Interviewer: The target is a TNase-like domain-containing protein from Burkholderiales: MRVIDGDTVAVLSADRKMTRCRLYGIDAPEKGQAYGEVSKKSLSDLAYRKVLDVRLTGTDRYGRAICRLLLDGVDINREQVARGMAWVYRRYSQDRAYFDAEAGARSQRLGLWAGTNPVPPWDFRRQ

The starting antibody Fv, numbered sequentially along each chain, is: VH: EVQLVESGGGLVKPGGSLKLSCAASGFTLGLYYMSWVRQTPEKRLEWVAMIEDGDGKTYYPDSVKGRFTISRDNAKNTLYLQMSSLRSEDTAMYYCARSLATQLFTYWGQGTLVTVSS VL: DIQMTQSPASQSASLGESVTITCLASQTINSYLAWYQQKPGKSPQLLIYAASSLRDGVPSRFSGSGSGTKFSFKISSLQAEDFVSYYCQQSFEVPSTFGGGTKLEIK

Modelled complex:
């Protein structure tokens, strides 16, 4: 398994096939954006070299797999948000738990919320 | 299948020492955060030790710090708790648990009983 | 250390009823609260994490809510197997600490 950034991993199945997964419902700070490397490290702490339950939720327009990652029945995508390491990506998520996790991280000023006026990754990409 | 099996509990006098073992199967122990959690006769739960994945940094509450040492042997896939200077309040069922970095205890063993009395 | 005050210590209810258990934290823990179920003679099992998120495979009759210092755990439509013990746990800071537990008994 390889962590590519704060919302993207390459996972290795038991038959040694690599699949690149974008994490469902979240959007992490970009490479070069504030907290980008911290977000990547957070995902690594949660998921690197663990045996995960990888659940395909769909594919994007470019054929990339969109996944929920579970470790021991715990949603890692949500835990990234709860730690202040990713935004909820509203176009993909209607899960109230993700919005609650984001609200909690904001109120506690965790991770990316510690700064003033954090810029969402989708806005950063338009700069 | 993930399994955790504790052993090494027993009766020990105050001031004594005891080493608990937790044999892990179905996963590589050194790749996960691992903890010891105890349950007193009054049914209170208390976390008592944690070891990180990778380099194995360890953490303890003040109640056991300096007396308890968590360790592992990756070749044997086994977690240990070395307990010394035992007190009557250390009497408990000791569980080994697999945890996330966020201190969620997701798989538990069956426990091993430690009784500290004269 | 963060003290978790869980209430009630015991609760009686009938099959099909709903019950609510409360945990109070001595300081804010934001949403870093978990709920565990413990059957007699068994180890605790994680049901809810992050205050309101069900662990995969946990029946939807279990729910959690709250943030900051006050948290609730609810079981809707009680089943016979639900009459066991429940514990809250803060996972906000080291040392992680547990509430005193609630034993749920059938009337």
């Amino acid at each position: 398994m390889r962590v590519i950034d704060g919302d993207t991993v390459a996972v290795l199945s038991a038959d040694r096939k690599m699949t690149r997964c974008r994490l469902y419902g979240i959007d992490a700070p970009e490479k070069g954006q504030a907290y980008g490397e911290v977000s990547k490290k957070s995902l690594s702490d949660l998921a690197y070299r663990k045996v995960l339950d990888v659940r395909l939720t769909g594919t994007d327009r470019y054929g990339r797999a969109i996944c929920r990652l579970l470790l021991d029945g715990v949603d890692i995508n949500r835990e990234q948000v709860a730690r202040g390491m990713a935004w909820v990506y509203r176009r993909y998520s209607q899960d109230r738990a993700y919005f609650d996790a984001e609200a909690g991280a904001r109120s506690q000023r965790l991770g990316l919320w510690a700064g003033t006026n954090p810029v969402p990754p989708w806005d950063f990409r338009r700069q | 299948e993930v399994q955790l099996v504790e052993s090494g509990g027993g009766l020990v006098k105050p001031g004594g020492s005891l080493k608990l073992s937790c044999a892990a199967s179905g996963f590589t122990l050194g790749l996960y955060y691992m903890s010891w959690v105890r349950q007193t006769p009054e049914k209170r739960l208390e976390w008592v030790a944690m070891i990180e994945d990778g380099d194995g940094k360890t953490y303890y509450p003040d109640s056991v710090k300096g007396r308890f040492t968590i360790s592992r042997d990756n070749a044997k896939n086994t977690l240990y708790l070395q307990m010394s200077s035992l007190r009557s309040e250390d009497t408990a069922m000791y569980y080994c648990a697999r945890s996330l970095a966020t201190q969620l205890f997701t798989y538990w063993g069956q426990g091993t009983l430690v009784t500290v009395s004269s | 250390d963060i003290q978790m005050t869980q209430s009630p210590a015991s609760q009686s209810a009938s099959l099909g009823e709903s019950v609510t258990i409360t945990c109070l934290a001595s300081q804010t823990i934001n949403s870093y609260l978990a709920w565990y179920q413990q059957k007699p003679g068994k180890s605790p099992q994680l049901l809810i994490y992050a205050a309101s998120s069900l662990r995969d495979g946990v029946p939807s009759r279990f729910s959690g809510s709250g943030s900051g210092t006050k948290f609730s755990f609810k079981i809707s439509s009680l089943q016979a197997e639900d009459f066991v013990s429940y514990y809250c746990q803060q996972s906000f800071e080291v040392p992680s600490t547990f509430g005193g537990g609630t034993k749920l008994e059938i009337k």

All structures and outcomes here are computed predictions, not measurements.

What happens with heavy-chain Y32K plus light-chain A50S and F92L?

Designer: Heavy-chain Y32 rests against target K50 and hydrogen-bonds to the V51 backbone, while light-chain A50 and F92 meet target R78 and Q108. The design is far inferior by the score. It has no reliable pose; losing two aromatic contacts may matter, but no edit is isolated.

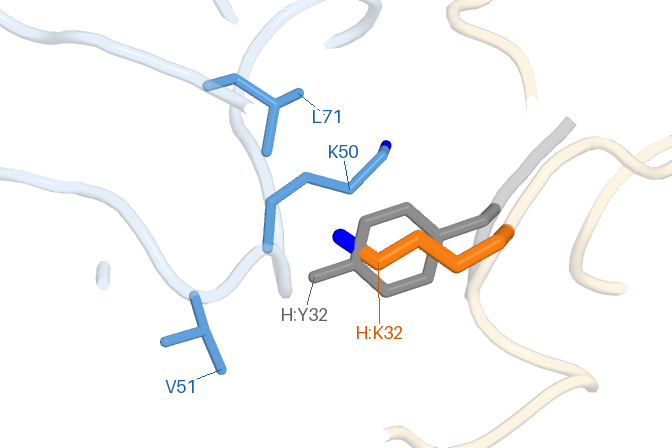
Heavy-chain Y32K near target K50, V51 and L71, with the old side chain gray, the new one orange and target residues blue. Only one of the repeated predictions is pictured each time, with dashes for its possible hydrogen bonds; the discussion ignores those that don't recur across predictions.

Interviewer: And heavy-chain R98A with light-chain Y49N and S52Q?

Designer: Heavy-chain R98 forms a salt bridge with target D72. Light-chain Y49 covers target V74, D75 and E79, and S52 grazes target R78 and D100. The predicted loss is large. Placement is uncertain, plausibly because a charge pair and a broad ring disappear together.

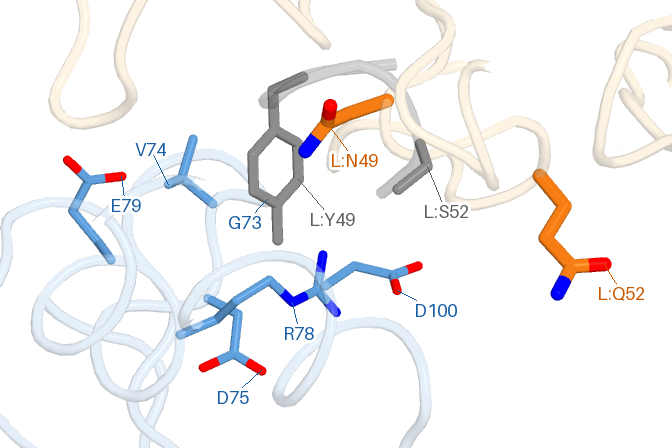
Light-chain Y49N and S52Q near target V74, D75, R78, E79 and D100.

Interviewer: What about heavy-chain Y32A and Y107E with light-chain F92G?

Designer: These rings lie against target K50, D72 and Q108, respectively. Replacing them is computed to be strongly unfavorable. No dependable pose emerges, though I suspect lost packing and repulsion between the new glutamate and target D72.

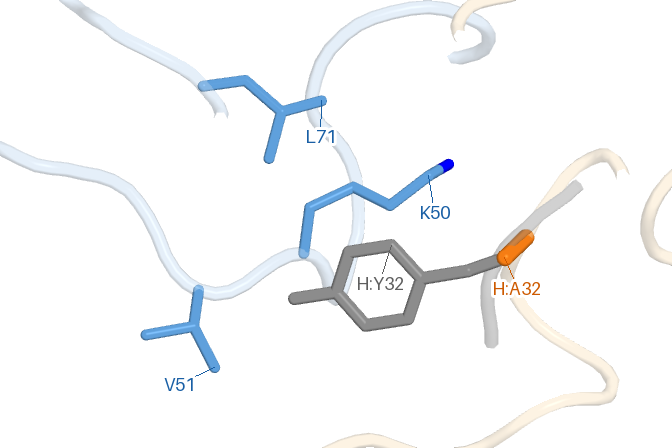
Heavy-chain Y32A near target K50, V51 and L71.

Interviewer: How does light-chain R55N fare alone?

Designer: That arginine hydrogen-bonds to the backbone of target D72 and lies along G73. The design ranks far lower. Its contacts are unresolved, but asparagine is probably too short to reach that backbone.

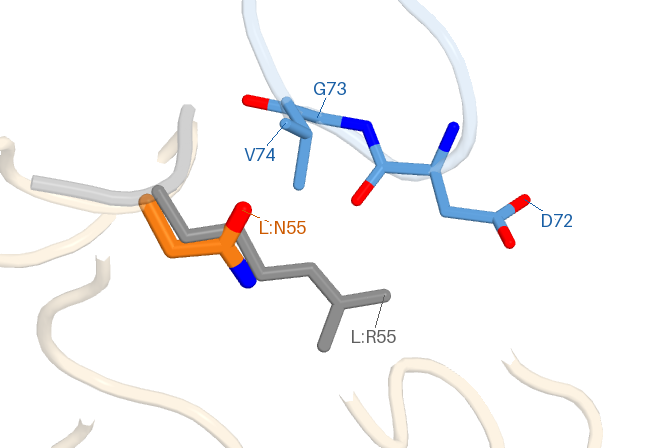
Light-chain R55N near target D72, G73 and V74.

Interviewer: And heavy-chain T106N?

Designer: The threonine sits against target D72 and hydrogen-bonds to it. The edit is predicted to be strongly deleterious, leaving no trustworthy pose. Asparagine can also hydrogen-bond, so polarity alone seems insufficient.

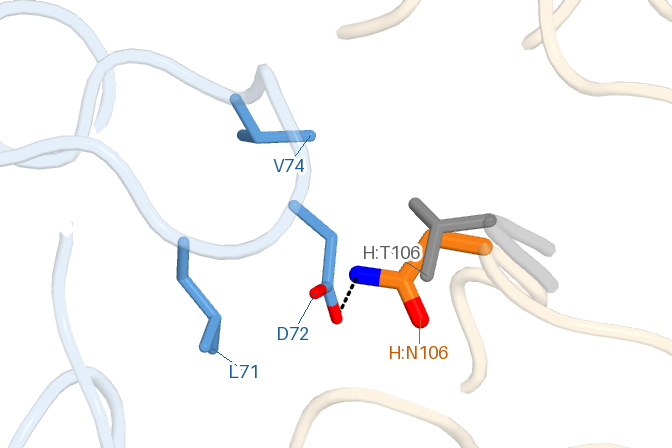
Heavy-chain T106N near target L71, D72 and V74.

Interviewer: What of heavy-chain R98N and T106N with light-chain Y32F?

Designer: Both heavy-chain residues hold target D72, while light-chain Y32 bonds to the target's A82 backbone and touches L110. This is a large predicted loss, without a settled pose. T106N does comparable damage alone, so we learn little about the other edits.

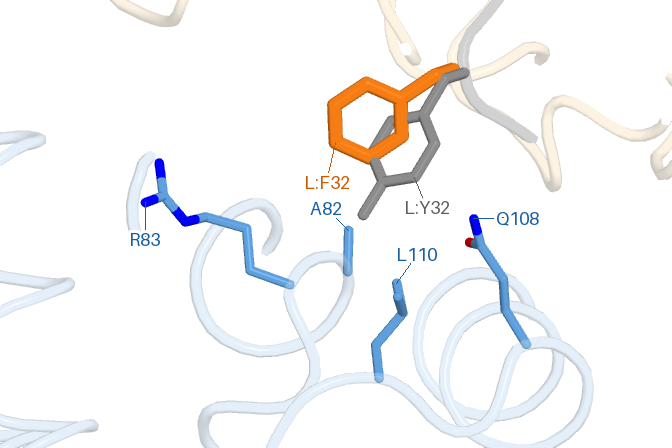
Light-chain Y32F, laid onto the earlier design's pose, near target A82, R83, Q108 and L110.

Interviewer: How about heavy-chain A101D with light-chain Y49I and R55T?

Designer: The alanine brushes target D45 and R83; the tyrosine and arginine bond to the target backbone at D75 and D72. The design ranks far lower. It cannot be placed reliably, perhaps because both bonds are lost while an acid arrives near target D45.

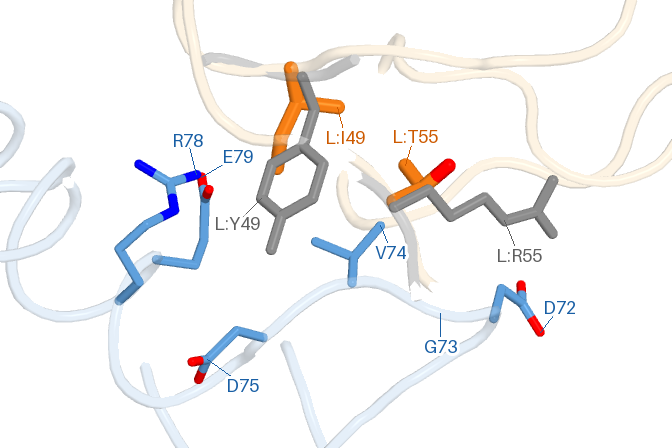
Light-chain Y49I and R55T near target D72, G73, V74 and D75.

Interviewer: What does heavy-chain T106V do?

Designer: It removes the hydroxyl that bonds to target D72 while keeping threonine's shape. That is computed to be strongly unfavorable, and the pose is uncertain. Taken with the asparagine result, it suggests this position needs a hydroxyl on a compact side chain.

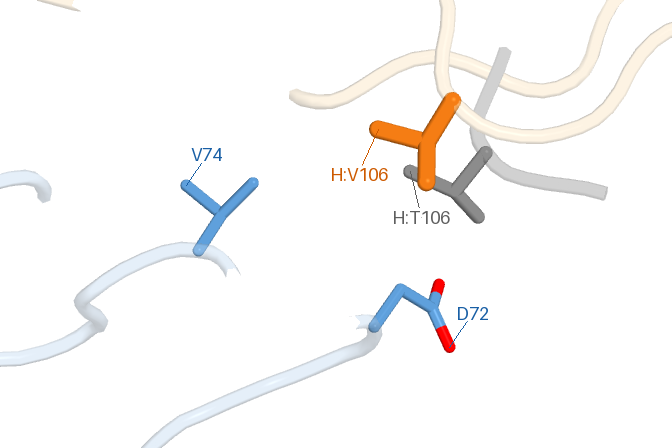
Heavy-chain T106V near target D72 and V74.

Interviewer: And heavy-chain R98K and Y107R with light-chain Y32H?

Designer: The heavy-chain pair contacts target D72, and the light-chain tyrosine meets target A82 and L110. The combination is predicted to be neutral, so the start remains the running best. Heavy-chain K98 and R107 both form salt bridges with target D72, while light-chain H32 only skims target Q108. A gain and a loss may cancel.

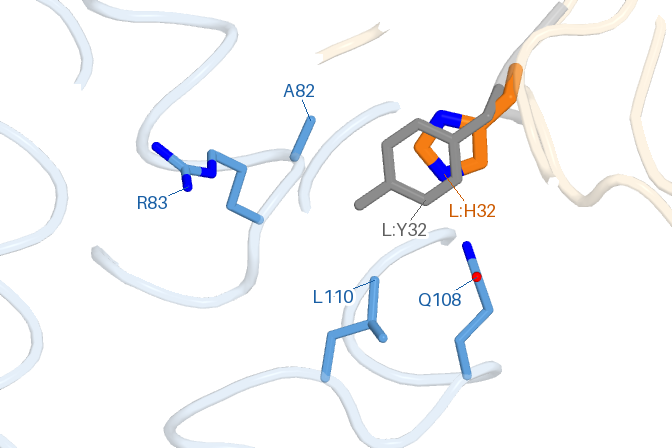
Light-chain Y32H near target A82, R83, Q108 and L110.

Interviewer: What about heavy-chain L31D?

Designer: The leucine leans on target R49, and its backbone bonds to target K50. The edit is predicted to be beneficial and enters the running best. Aspartate keeps both contacts and adds a salt bridge with R49, so matching this basic target loop's charge probably helps.

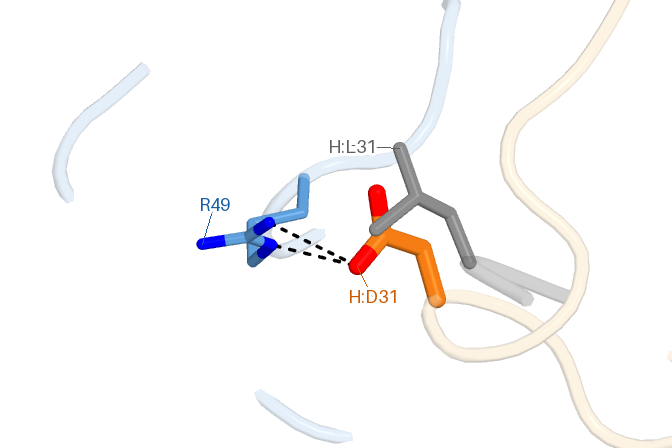
Heavy-chain L31D beside target R49.

Interviewer: How do heavy-chain G54K, L100P and A101L fare?

Designer: The glycine has no steady contact, the leucine touches target L71 and V74, and the alanine now meets target D45. The design is superior by the score, and all three edits carry forward.

Heavy-chain K54 forms a salt bridge with target D45, P100 nestles against target L71 and D72, and L101 reaches target E79. Meanwhile, heavy-chain T102 loses target R83, and light-chain Y32 loses target A82. The new charge pair or a proline-stiffened loop could outweigh those losses, but the credit cannot be divided.

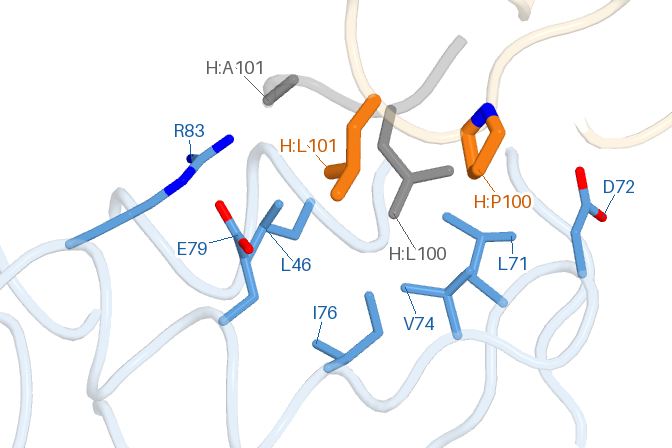
Heavy-chain L100P and A101L near target L71, D72, V74 and E79.

Interviewer: And light-chain S91R?

Designer: The serine has no consistent partner on the target. The design ranks higher and becomes the running best. The arginine has no such partner either, so the contacts do not explain this.

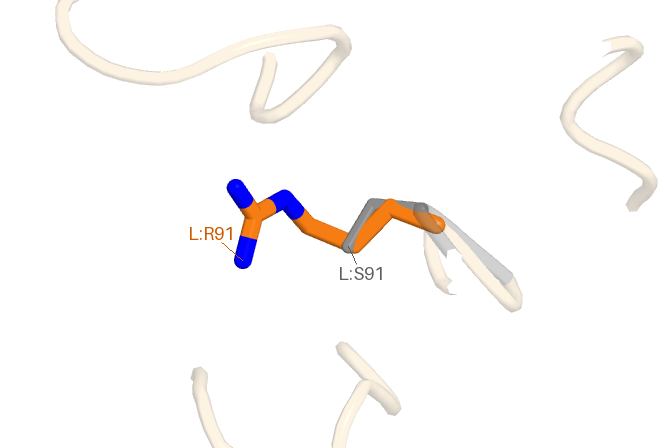
Light-chain S91R, with no target residue close enough to draw.

Interviewer: What happens with heavy-chain E52K?

Designer: The glutamate makes no lasting target contact. Reversing its charge is predicted to be neutral, and the running best stands. Lysine also finds no partner, which may be why little changes.

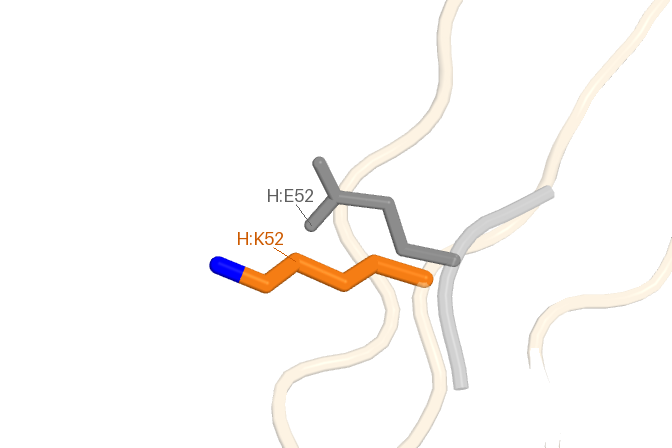
Heavy-chain E52K, with no target residue near enough to show.

Interviewer: And heavy-chain Y32F, E52K and T102E together?

Designer: In the running best, only the tyrosine steadily touches the target, at K50. The result is a predicted gain, and all three edits are kept. Heavy-chain F32 contacts target K50 and L71, the other two remain unengaged, and heavy-chain D53 loses its salt bridge with target K50. Added hydrophobic packing is a plausible reason, though Y32F is not isolated.

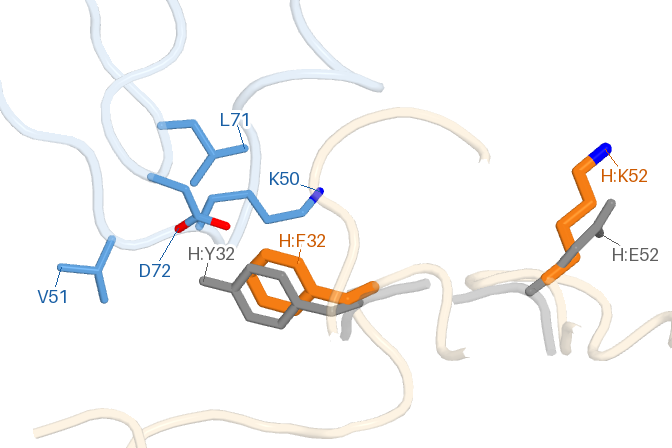
Heavy-chain Y32F and E52K with target K50, V51, L71 and D72.

Interviewer: What about light-chain N30T, Y32K and R55I?

Designer: The asparagine hydrogen-bonds to target Q108, the tyrosine grazes target Q108 and L110, and the arginine bonds to the target's D72 backbone. The design is inferior by the score and is set aside.

Light-chain T30 merely touches target Q108, K32 has no steady partner, and I55 lies against target G73 and V74. Heavy-chain L104 also loses target V74. The new packing probably fails to replace the lost hydrogen bonds.

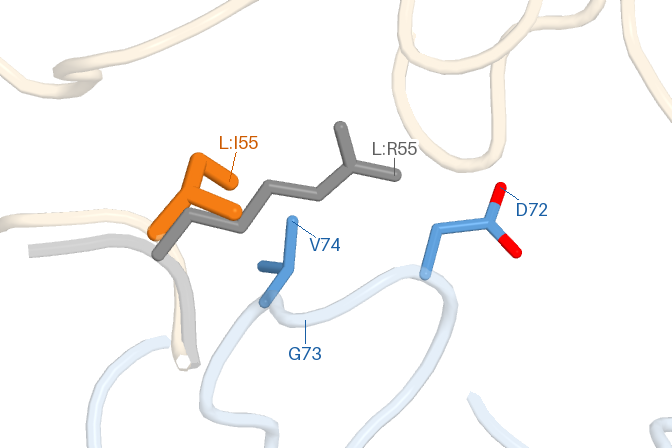
Light-chain R55I near target D72, G73 and V74.

Interviewer: How do light-chain Y49F, A50Q and S52K fare?

Designer: The tyrosine touches target V74 and bonds to the D75 backbone, the alanine brushes target R78, and the serine has no steady contact. The combination is computed to be strongly unfavorable, so the running best stays.

Light-chain F49 keeps the packing but loses the bond, Q50 rests on target R78, and K52 forms a salt bridge with target D100. The missing hydroxyl is a likely cause, though either larger neighbor could also disturb the fit.

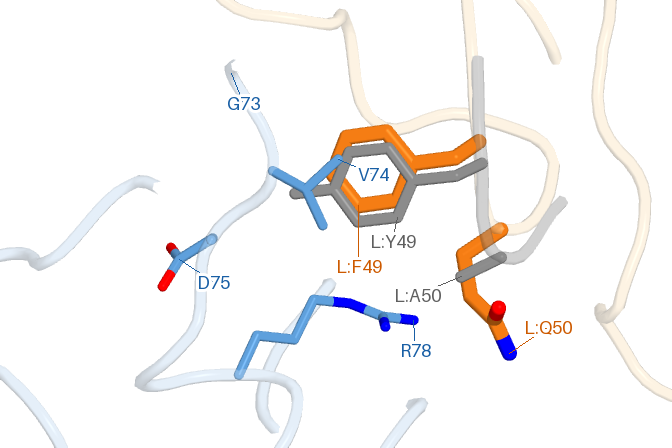
Light-chain Y49F and A50Q near target G73, V74, D75 and R78.

Interviewer: Which design is best overall?

Designer: The one carrying heavy-chain L31D, Y32F, E52K, G54K, L100P, A101L and T102E, plus light-chain S91R. It ranks far higher than the start, with a confidently predicted interface. Its sequence is: VH: EVQLVESGGGLVKPGGSLKLSCAASGFTLGDFYMSWVRQTPEKRLEWVAMIKDKDGKTYYPDSVKGRFTISRDNAKNTLYLQMSSLRSEDTAMYYCARSPLEQLFTYWGQGTLVTVSS VL: DIQMTQSPASQSASLGESVTITCLASQTINSYLAWYQQKPGKSPQLLIYAASSLRDGVPSRFSGSGSGTKFSFKISSLQAEDFVSYYCQQRFEVPSTFGGGTKLEIK

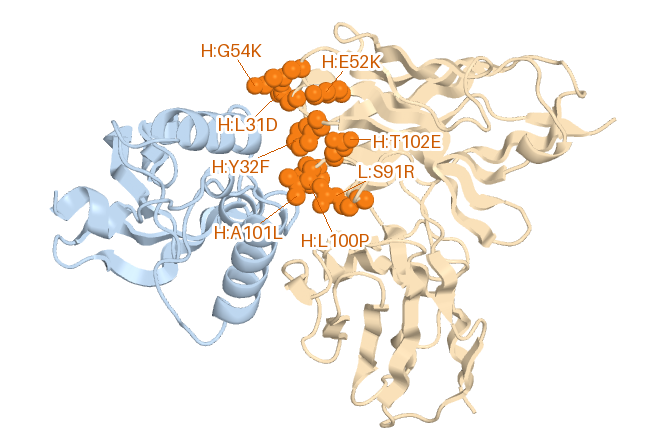
The final complex, with the target pale blue, the binder pale orange and side chains that differ from the start as orange spheres.

Interviewer: What does this target want from a binder?

Designer: The predictions favor a precise grip on the target loop from L71 to D75. Target D72 is central, met by heavy-chain T106, Y107 and a positive charge at 98. Light-chain R55, D56 and Y49 hydrogen-bond to that loop's backbone, while heavy-chain F32, P100 and L104 supply nonpolar packing against target L71 and V74.

At the edges, they favor an acid at heavy-chain 31 beside target R49, although that salt bridge is absent from the final model. Heavy-chain K54 opposite target D45, heavy-chain L101 against target E79 and light-chain N30 bonding to target Q108 have support only from combined edits. Arginine at light-chain 91 is favored without an evident contact.

They argue most directly against asparagine or valine at heavy-chain 106 and asparagine at light-chain 55. With less certainty, they also advise against removing the ring at heavy-chain 32 or replacing the tyrosine at light-chain 49.